# Side-chain chemistry at a nanobody interface with a phage protein

A helical surface that mixes greasy and charged side chains poses a chemical problem: a binder must bury nonpolar area without stranding charges away from water. The target here was such a case, a putative repair and recombination protein from Caudoviricetes, possibly a single domain of it.

Target sequence: MDLKTIQDWWKEDSKIDEVLLDESSLKIPRLHQKYLTLYNEFTIGQKRKAQQLKKLRHSKYLYYSGKADPQIYVANPFPHRLLKTDVQEWIGVDDEVAAVEMELEYYNTTVAALDNILKQIHQMSFNIKNAIEWRKFTSGG

Starting nanobody: QVQLQESGGGLVQPGGSLRLSCAASGTTERLILMGWYRQAPGKERELVASILSSDAAFYAESVEGRFTISRDNVKNTLYLQMNSLKPEDTAMYYCRDYERQSWGQGTQVTVSS

Structure prediction before any mutation:
């Protein structure tokens, strides 16, 4: 599920049938459940990935500081002694850290889009109610 | 680096069935968010089905009721069971790992009499 798919789905789901306003209103709970299910799944994944990143950065802090388990240095030699101020810079350019940061960014952008869609679904009920009131006013009823 | 390999495509008559597989390698992590896409000649790649961490599935309207997405978490393998195939299902089918933005190379499905 990517941002384009979510945007394409919302483009169709956000359409209001001006002729069948009552039917448009009745689909709101189904739309809310659809996007709430996605939001909950991605929020859980976002939290899991953020914890993974936190653990990875701590592990890299130990590694670049020379304080990791000796077996790690056998597999991945690091023949440098860094000043404390340099350790954070090396973590910042570490390829594994960067990969997990990009995975977290996928969750961040997706959750933000879904949060915005859920807010628009709430507003959609209000917009449908206003359209119904306008029709009653213009038809004398 | 995740590597995805699709298989199970082929030529089938209308009304027939195929089962696509997508094997994941190059990672020890469980792949959580996966999907199938397809691309017909001259068209954009489109979502066919997605599976969430809860195994909840989402389908494109054109395939709902005919296709079923599933997975085997032990083998890190994603499946697409395609039933009641139609000529308009003819496309290159791709597997995707959403977290890593990785794509497979594709497997061709051709539905013709």
């Amino acid at each position: 599920m990517d941002l384009k798919t979510i945007q394409d789905w919302w483009k169709e789901d956000s359409k209001i049938d001006e002729v069948l306003l009552d039917e448009s209103s009745l689909k709101i709970p189904r739309l809310h459940q659809k996007y709430l299910t996605l939001y909950n799944e991605f929020t859980i994944g976002q939290k899991r990935k953020a914890q993974q990143l936190k653990k990875l950065r701590h592990s890299k802090y130990l590694y670049y500081s020379g304080k990791a388990d000796p077996q790690i240095y056998v597999a991945n030699p690091f023949p440098h002694r860094l000043l404390k101020t340099d350790v954070q810079e090396w973590i910042g350019v570490d390829d594994e850290v960067a990969a997990v940061e990009m995975e977290l960014e996928y969750y961040n952008t997706t959750v933000a889009a879904l949060d915005n869609i859920l807010k628009q679904i709430h507003q959609m009920s209000f917009n449908i109610k206003n359209a119904i009131e306008w029709r009653k006013f213009t038809s004398g009823g | 680096q995740v590597q995805l390999q699709e298989s199970g495509g082929g030529l089938v008559q209308p009304g027939g069935s195929l089962r696509l597989s997508c094997a994941a390698s190059g990672t020890t992590e469980r792949l959580i968010l996966m999907g199938w896409y397809r691309q017909a000649p001259g068209k954009e790649r489109e979502l066919v089905a997605s599976i969430l961490s809860s195994d909840a599935a989402f389908y494109a309207e054109s395939v709902e009721g005919r296709f079923t997405i599933s997975r085997d978490n032990v083998k890190n393998t994603l499946y697409l069971q395609m039933n009641s195939l139609k000529p308009e299902d003819t496309a290159m089918y791709y597997c995707r790992d959403y977290e890593r933005q990785s794509w497979g190379q594709g497997t061709q499905v051709t539905v013709s009499s």

All structures were modelled, and effects on binding were judged computationally rather than measured. Residues are numbered sequentially along each chain, not by an antibody convention. Every edit was made in the binder and compared with the current lead, initially the starting nanobody.

## 1. Glu29Arg

Glu29Arg was predicted to be neutral and was not kept. In CDR1, Glu29 had hydrogen-bonded to target Gln52 while lying near the like charge of target Glu103. Arginine only grazed Gln52, so the lost bond and the relieved repulsion may have cancelled.

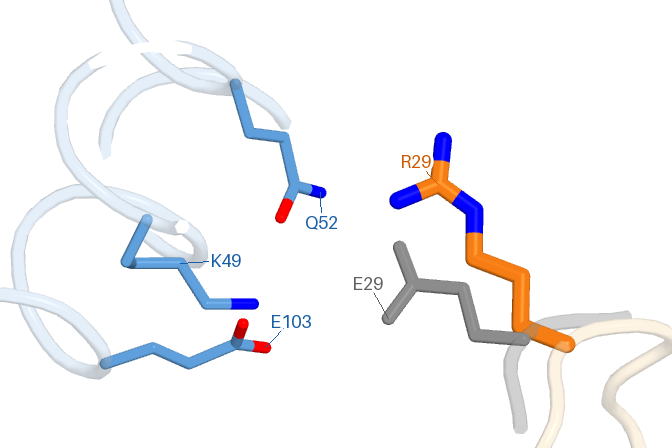
Glu29Arg near target Lys49, Gln52 and Glu103, with the old side chain gray, the new one orange and target residues blue. Dashes in these pictures mark polar contacts in a single prediction; the discussion ignores those that don't recur across predictions.

## 2. Leu52Tyr + Phe58Ile

The CDR2 pair Leu52Tyr + Phe58Ile was predicted to impair binding. Leu52 had rested against target Glu41, and Phe58 against target Trp9 and Leu38. The variant could not be placed reliably, leaving the cause unresolved.

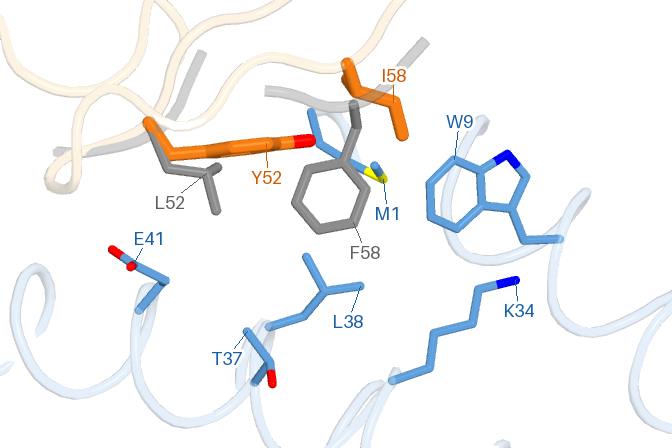
Leu52Tyr and Phe58Ile with target Trp9, Leu38 and Glu41.

## 3. Ile32Phe + Ser53Val

Ile32Phe + Ser53Val was predicted to improve binding and became the current lead. In CDR1, Phe32 lay against target Arg48, as isoleucine had. In CDR2, Val53 gave up serine's side-chain hydrogen bond to target Glu41, kept the backbone one and reached target Ile44. Added nonpolar contact plausibly helped, though neither edit could be credited alone.

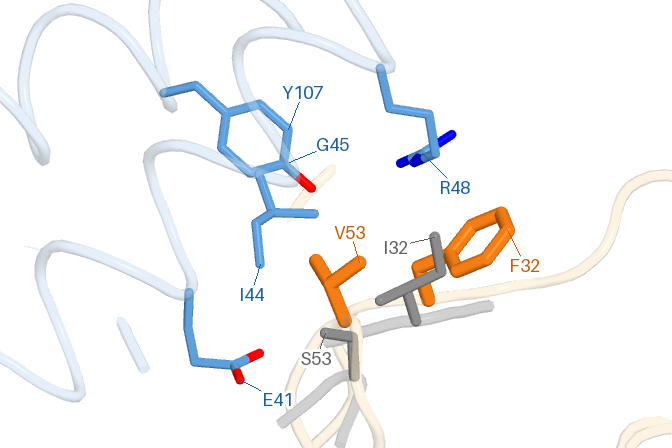
Ile32Phe and Ser53Val with target Glu41, Ile44 and Arg48.

## 4. Leu52Phe

Leu52Phe was predicted to be beneficial and was carried forward. Leucine had touched only target Glu41, whereas the ring also reached Leu38 and Phe42, probably covering this hydrophobic patch more fully. Binder Phe32 gained contact with target Gly45 and Tyr107, although Val53 lost its backbone bond to Glu41.

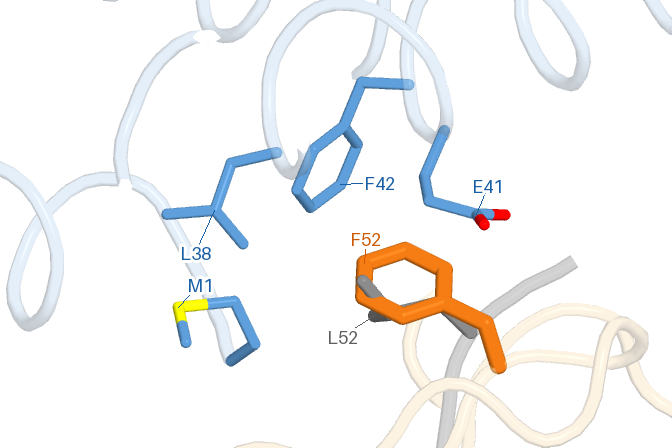
Leu52Phe with target Leu38, Glu41 and Phe42.

## 5. Phe32Ile + Tyr98Phe

For Phe32Ile + Tyr98Phe, the predicted effect was strongly deleterious. Ile32 retained target Tyr107 but lost Phe42 and Gly45. In CDR3, removing the Tyr98 hydroxyl eliminated hydrogen bonds to target Thr110 and the Tyr106 backbone, and the ring now touched only Met1 and Tyr106. Either loss could have been responsible.

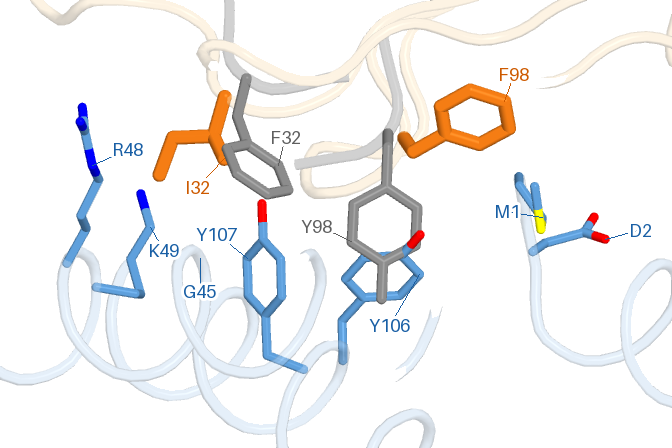
Phe32Ile and Tyr98Phe with target Met1, Gly45, Tyr106 and Tyr107.

## 6. Arg100Met

Arg100Met left predicted binding essentially unchanged, and the current lead stood. This CDR3 arginine had formed a salt bridge with target Glu103 in the starting design but by now only brushed it. Methionine made no lasting contact, suggesting that the position had become peripheral.

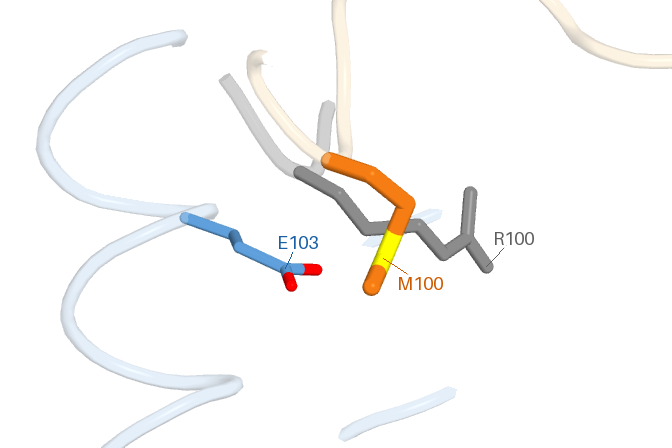
Arg100Met beside target Glu103.

## 7. Leu31Ile + Tyr98Phe

Leu31Ile + Tyr98Phe was predicted to be neutral and was set aside. Neither residue at CDR1 position 31 engaged the target steadily. Phe98 again lacked tyrosine's hydrogen bonds and touched only target Met1. The hydroxyl therefore appeared dispensable, pointing to Phe32Ile as the likelier source of the loss in variant 5.

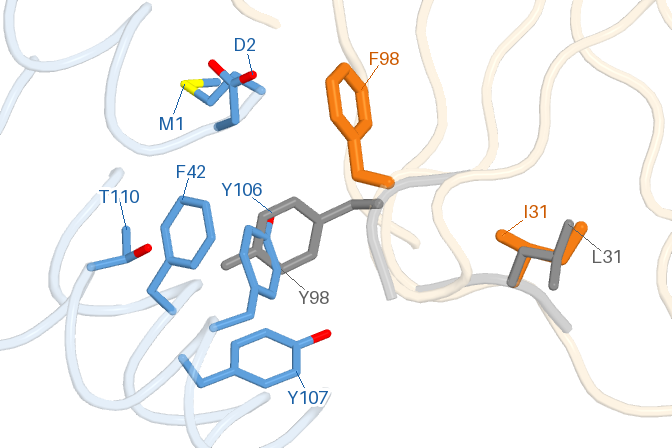
Leu31Ile and Tyr98Phe with target Met1, Tyr106 and Thr110.

## 8. Phe58Ile + Glu99Ser

Phe58Ile + Glu99Ser was predicted to impair binding severely. Ile58 kept target Met1 and Trp9 but no longer reached Thr37 or Leu38. In CDR3, the short, uncharged Ser99 touched target Glu103 but forfeited glutamate's salt bridges to Arg48 and Lys49 and its hydrogen bond to Tyr107. Both losses looked costly, but their shares could not be separated.

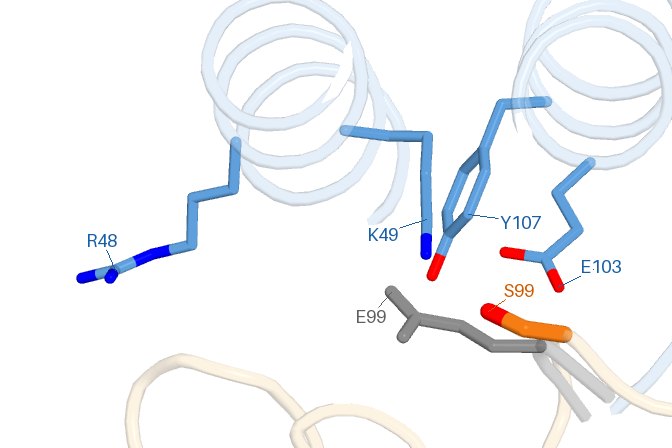
Glu99Ser with target Arg48, Lys49, Glu103 and Tyr107.

## 9. Asp55Gly + Gln101Lys

With Asp55Gly + Gln101Lys, binding was predicted to improve, and this variant became the current lead. CDR2 position 55 had no stable contact before or after, and in CDR3, Lys101 lost glutamine's contact with target Tyr106. Elsewhere, binder Phe32 gained target Ile44 and binder Tyr98 bonded to the Met1 backbone, while the salt bridge from framework Glu44 to target Lys4 disappeared. The edited residues' own contacts did not explain the gain.

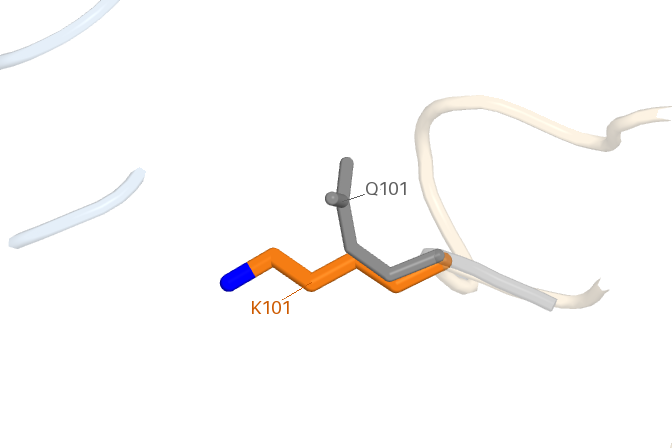
Gln101Lys, with the earlier binder superposed on the new pose and no target residue close enough to draw.

## 10. Phe32Leu

Phe32Leu was predicted to be strongly deleterious. Phenylalanine had spanned target Ile44, Gly45, Arg48 and Tyr107, of which leucine kept only Tyr107. Glycine leaves a shallow hollow on a helix, and a flat ring probably covered it better than a branched chain could.

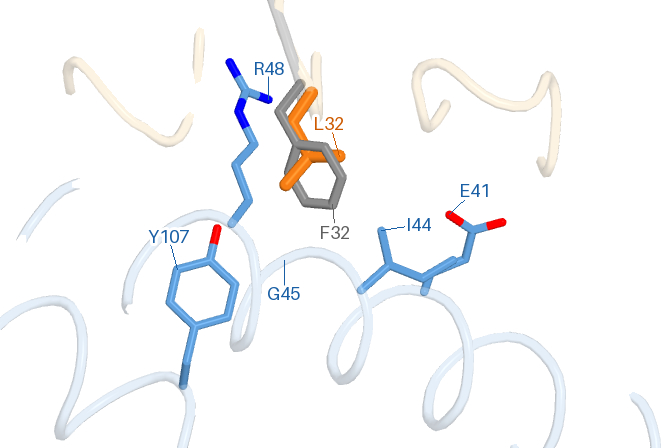
Phe32Leu with target Ile44, Gly45, Arg48 and Tyr107.

## 11. Phe52Arg

Phe52Arg was predicted to impair binding greatly. The ring had contacted target Leu38, Glu41 and Phe42, whereas the arginine variant yielded no dependable pose. Although Glu41 offered an opposite charge, its hydrophobic neighbours presumably made this a poor place for a guanidinium group.

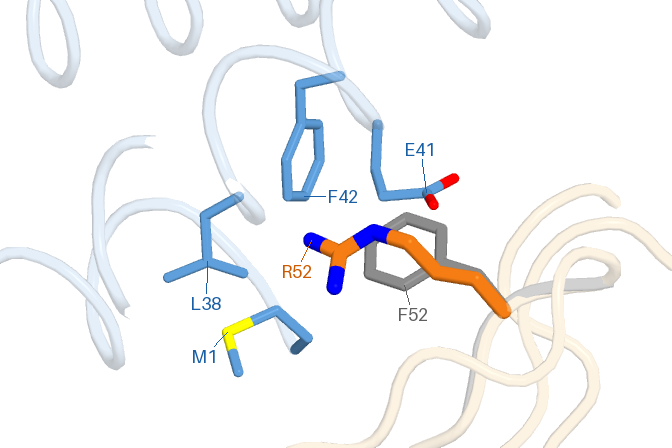
Phe52Arg, superposed on the earlier design's pose, with target Leu38, Glu41 and Phe42.

## 12. Phe32Arg + Tyr98Gly

The combination Phe32Arg + Tyr98Gly was predicted to be highly deleterious. Its placement was too uncertain to assign contacts. Arginine would have replaced a well-packed ring with a positive charge near target Arg48, while glycine removed the side chain that had lain against target Met1. Either might have destabilized the complex.

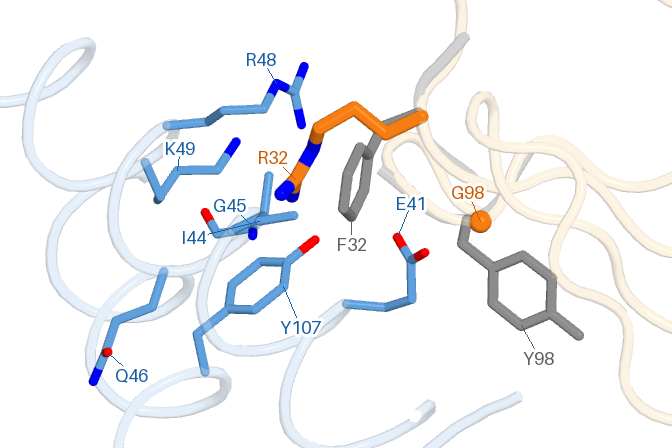
Phe32Arg and Tyr98Gly, superposed on the earlier design's pose, with target Gly45, Arg48 and Tyr107.

## 13. Phe32Trp + Phe58Tyr

Phe32Trp + Phe58Tyr was predicted to impair binding. Trp32 kept target Gly45 and Tyr107 but traded Ile44 and Arg48 for Phe42 and Glu41, hydrogen-bonding to the latter. Tyr58 lost target Thr37 and bonded to the Lys34 backbone, while binder Glu99 lost its bond to Tyr107. The new hydrogen bonds apparently did not repay the rearrangement, though neither edit was isolated.

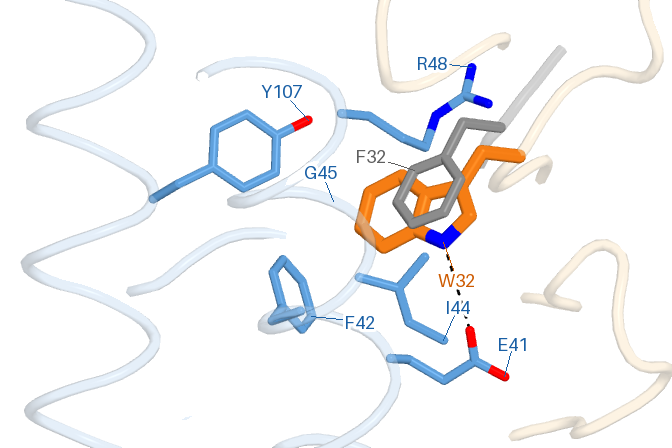
Phe32Trp with target Glu41, Phe42, Ile44, Gly45, Arg48 and Tyr107.

## 14. Ser50Trp + Ser54Tyr

Ser50Trp + Ser54Tyr was predicted to cause a large impairment of binding. These CDR2 serines had hydrogen-bonded to the target's Met1 backbone and to Glu41, respectively. No convincing arrangement emerged for the variant, perhaps because one or both bulky rings crowded the interface.

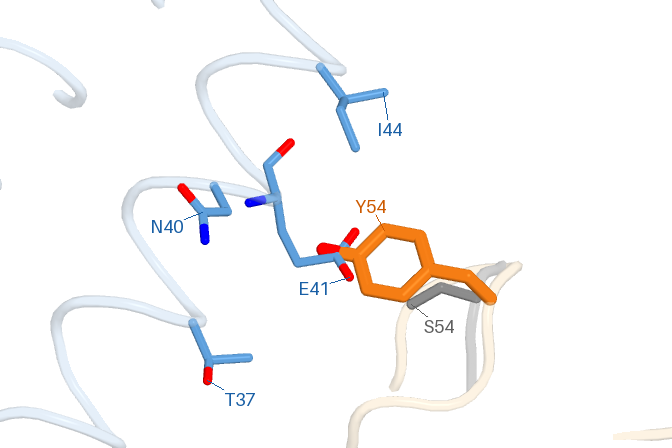
Ser54Tyr, superposed on the earlier design's pose, with target Thr37, Asn40, Glu41 and Ile44.

## 15. Phe58Thr + Glu99Tyr

Phe58Thr + Glu99Tyr was predicted to be severely deleterious. The complex could not be modelled with confidence. The edits removed both the ring covering target Met1, Trp9, Thr37 and Leu38 and the carboxylate paired with target Arg48, so their effects were again confounded.

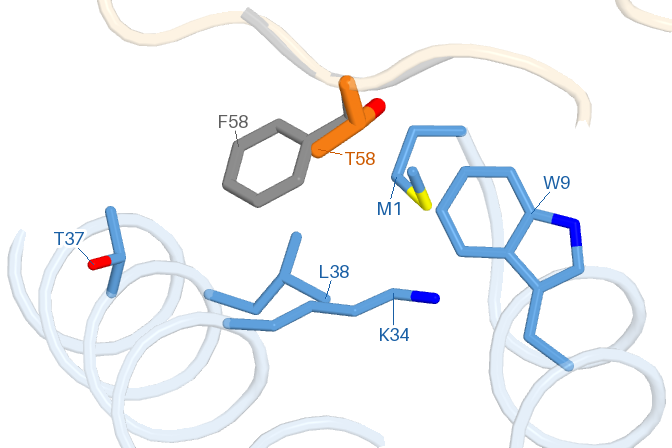
Phe58Thr, superposed on the earlier design's pose, with target Met1, Trp9, Thr37 and Leu38.

## The final design and what the target favors

Variant 9 was the best overall, carrying Ile32Phe, Leu52Phe, Ser53Val, Asp55Gly and Gln101Lys. Its interface was modelled with confidence, and its predicted binding far exceeded that of the start.

Final nanobody: QVQLQESGGGLVQPGGSLRLSCAASGTTERLFLMGWYRQAPGKERELVASIFVSGAAFYAESVEGRFTISRDNVKNTLYLQMNSLKPEDTAMYYCRDYERKSWGQGTQVTVSS

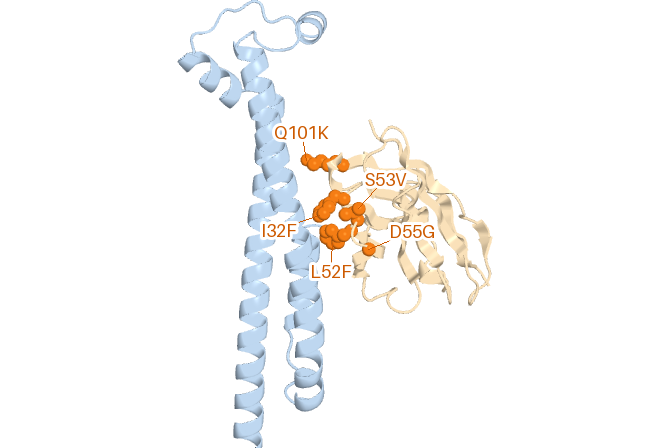
The final complex, with the target pale blue, the binder pale orange and side chains differing from the start as orange spheres.

The predictions favored phenylalanine at binder position 32, over target Gly45 and its neighbours, and at 52, against target Leu38, Glu41 and Phe42. Single edits supported both choices. Paired edits also suggested keeping Phe58 against target Trp9 and Leu38, the acidic Glu99 beside target Arg48 and Tyr107, and small hydrogen-bonding residues at 50 and 54. At 98, a ring without its hydroxyl was tolerated, and the substitutions at 29 and 100 mattered little.

The clearest things to avoid were a branched aliphatic residue at 32 and arginine at 52. Larger or more polar rings at 32, 52 and 58 appeared only in pairs that fared worse. Overall, the predictions favored closely fitted nonpolar rings, bordered by a few well-placed polar contacts.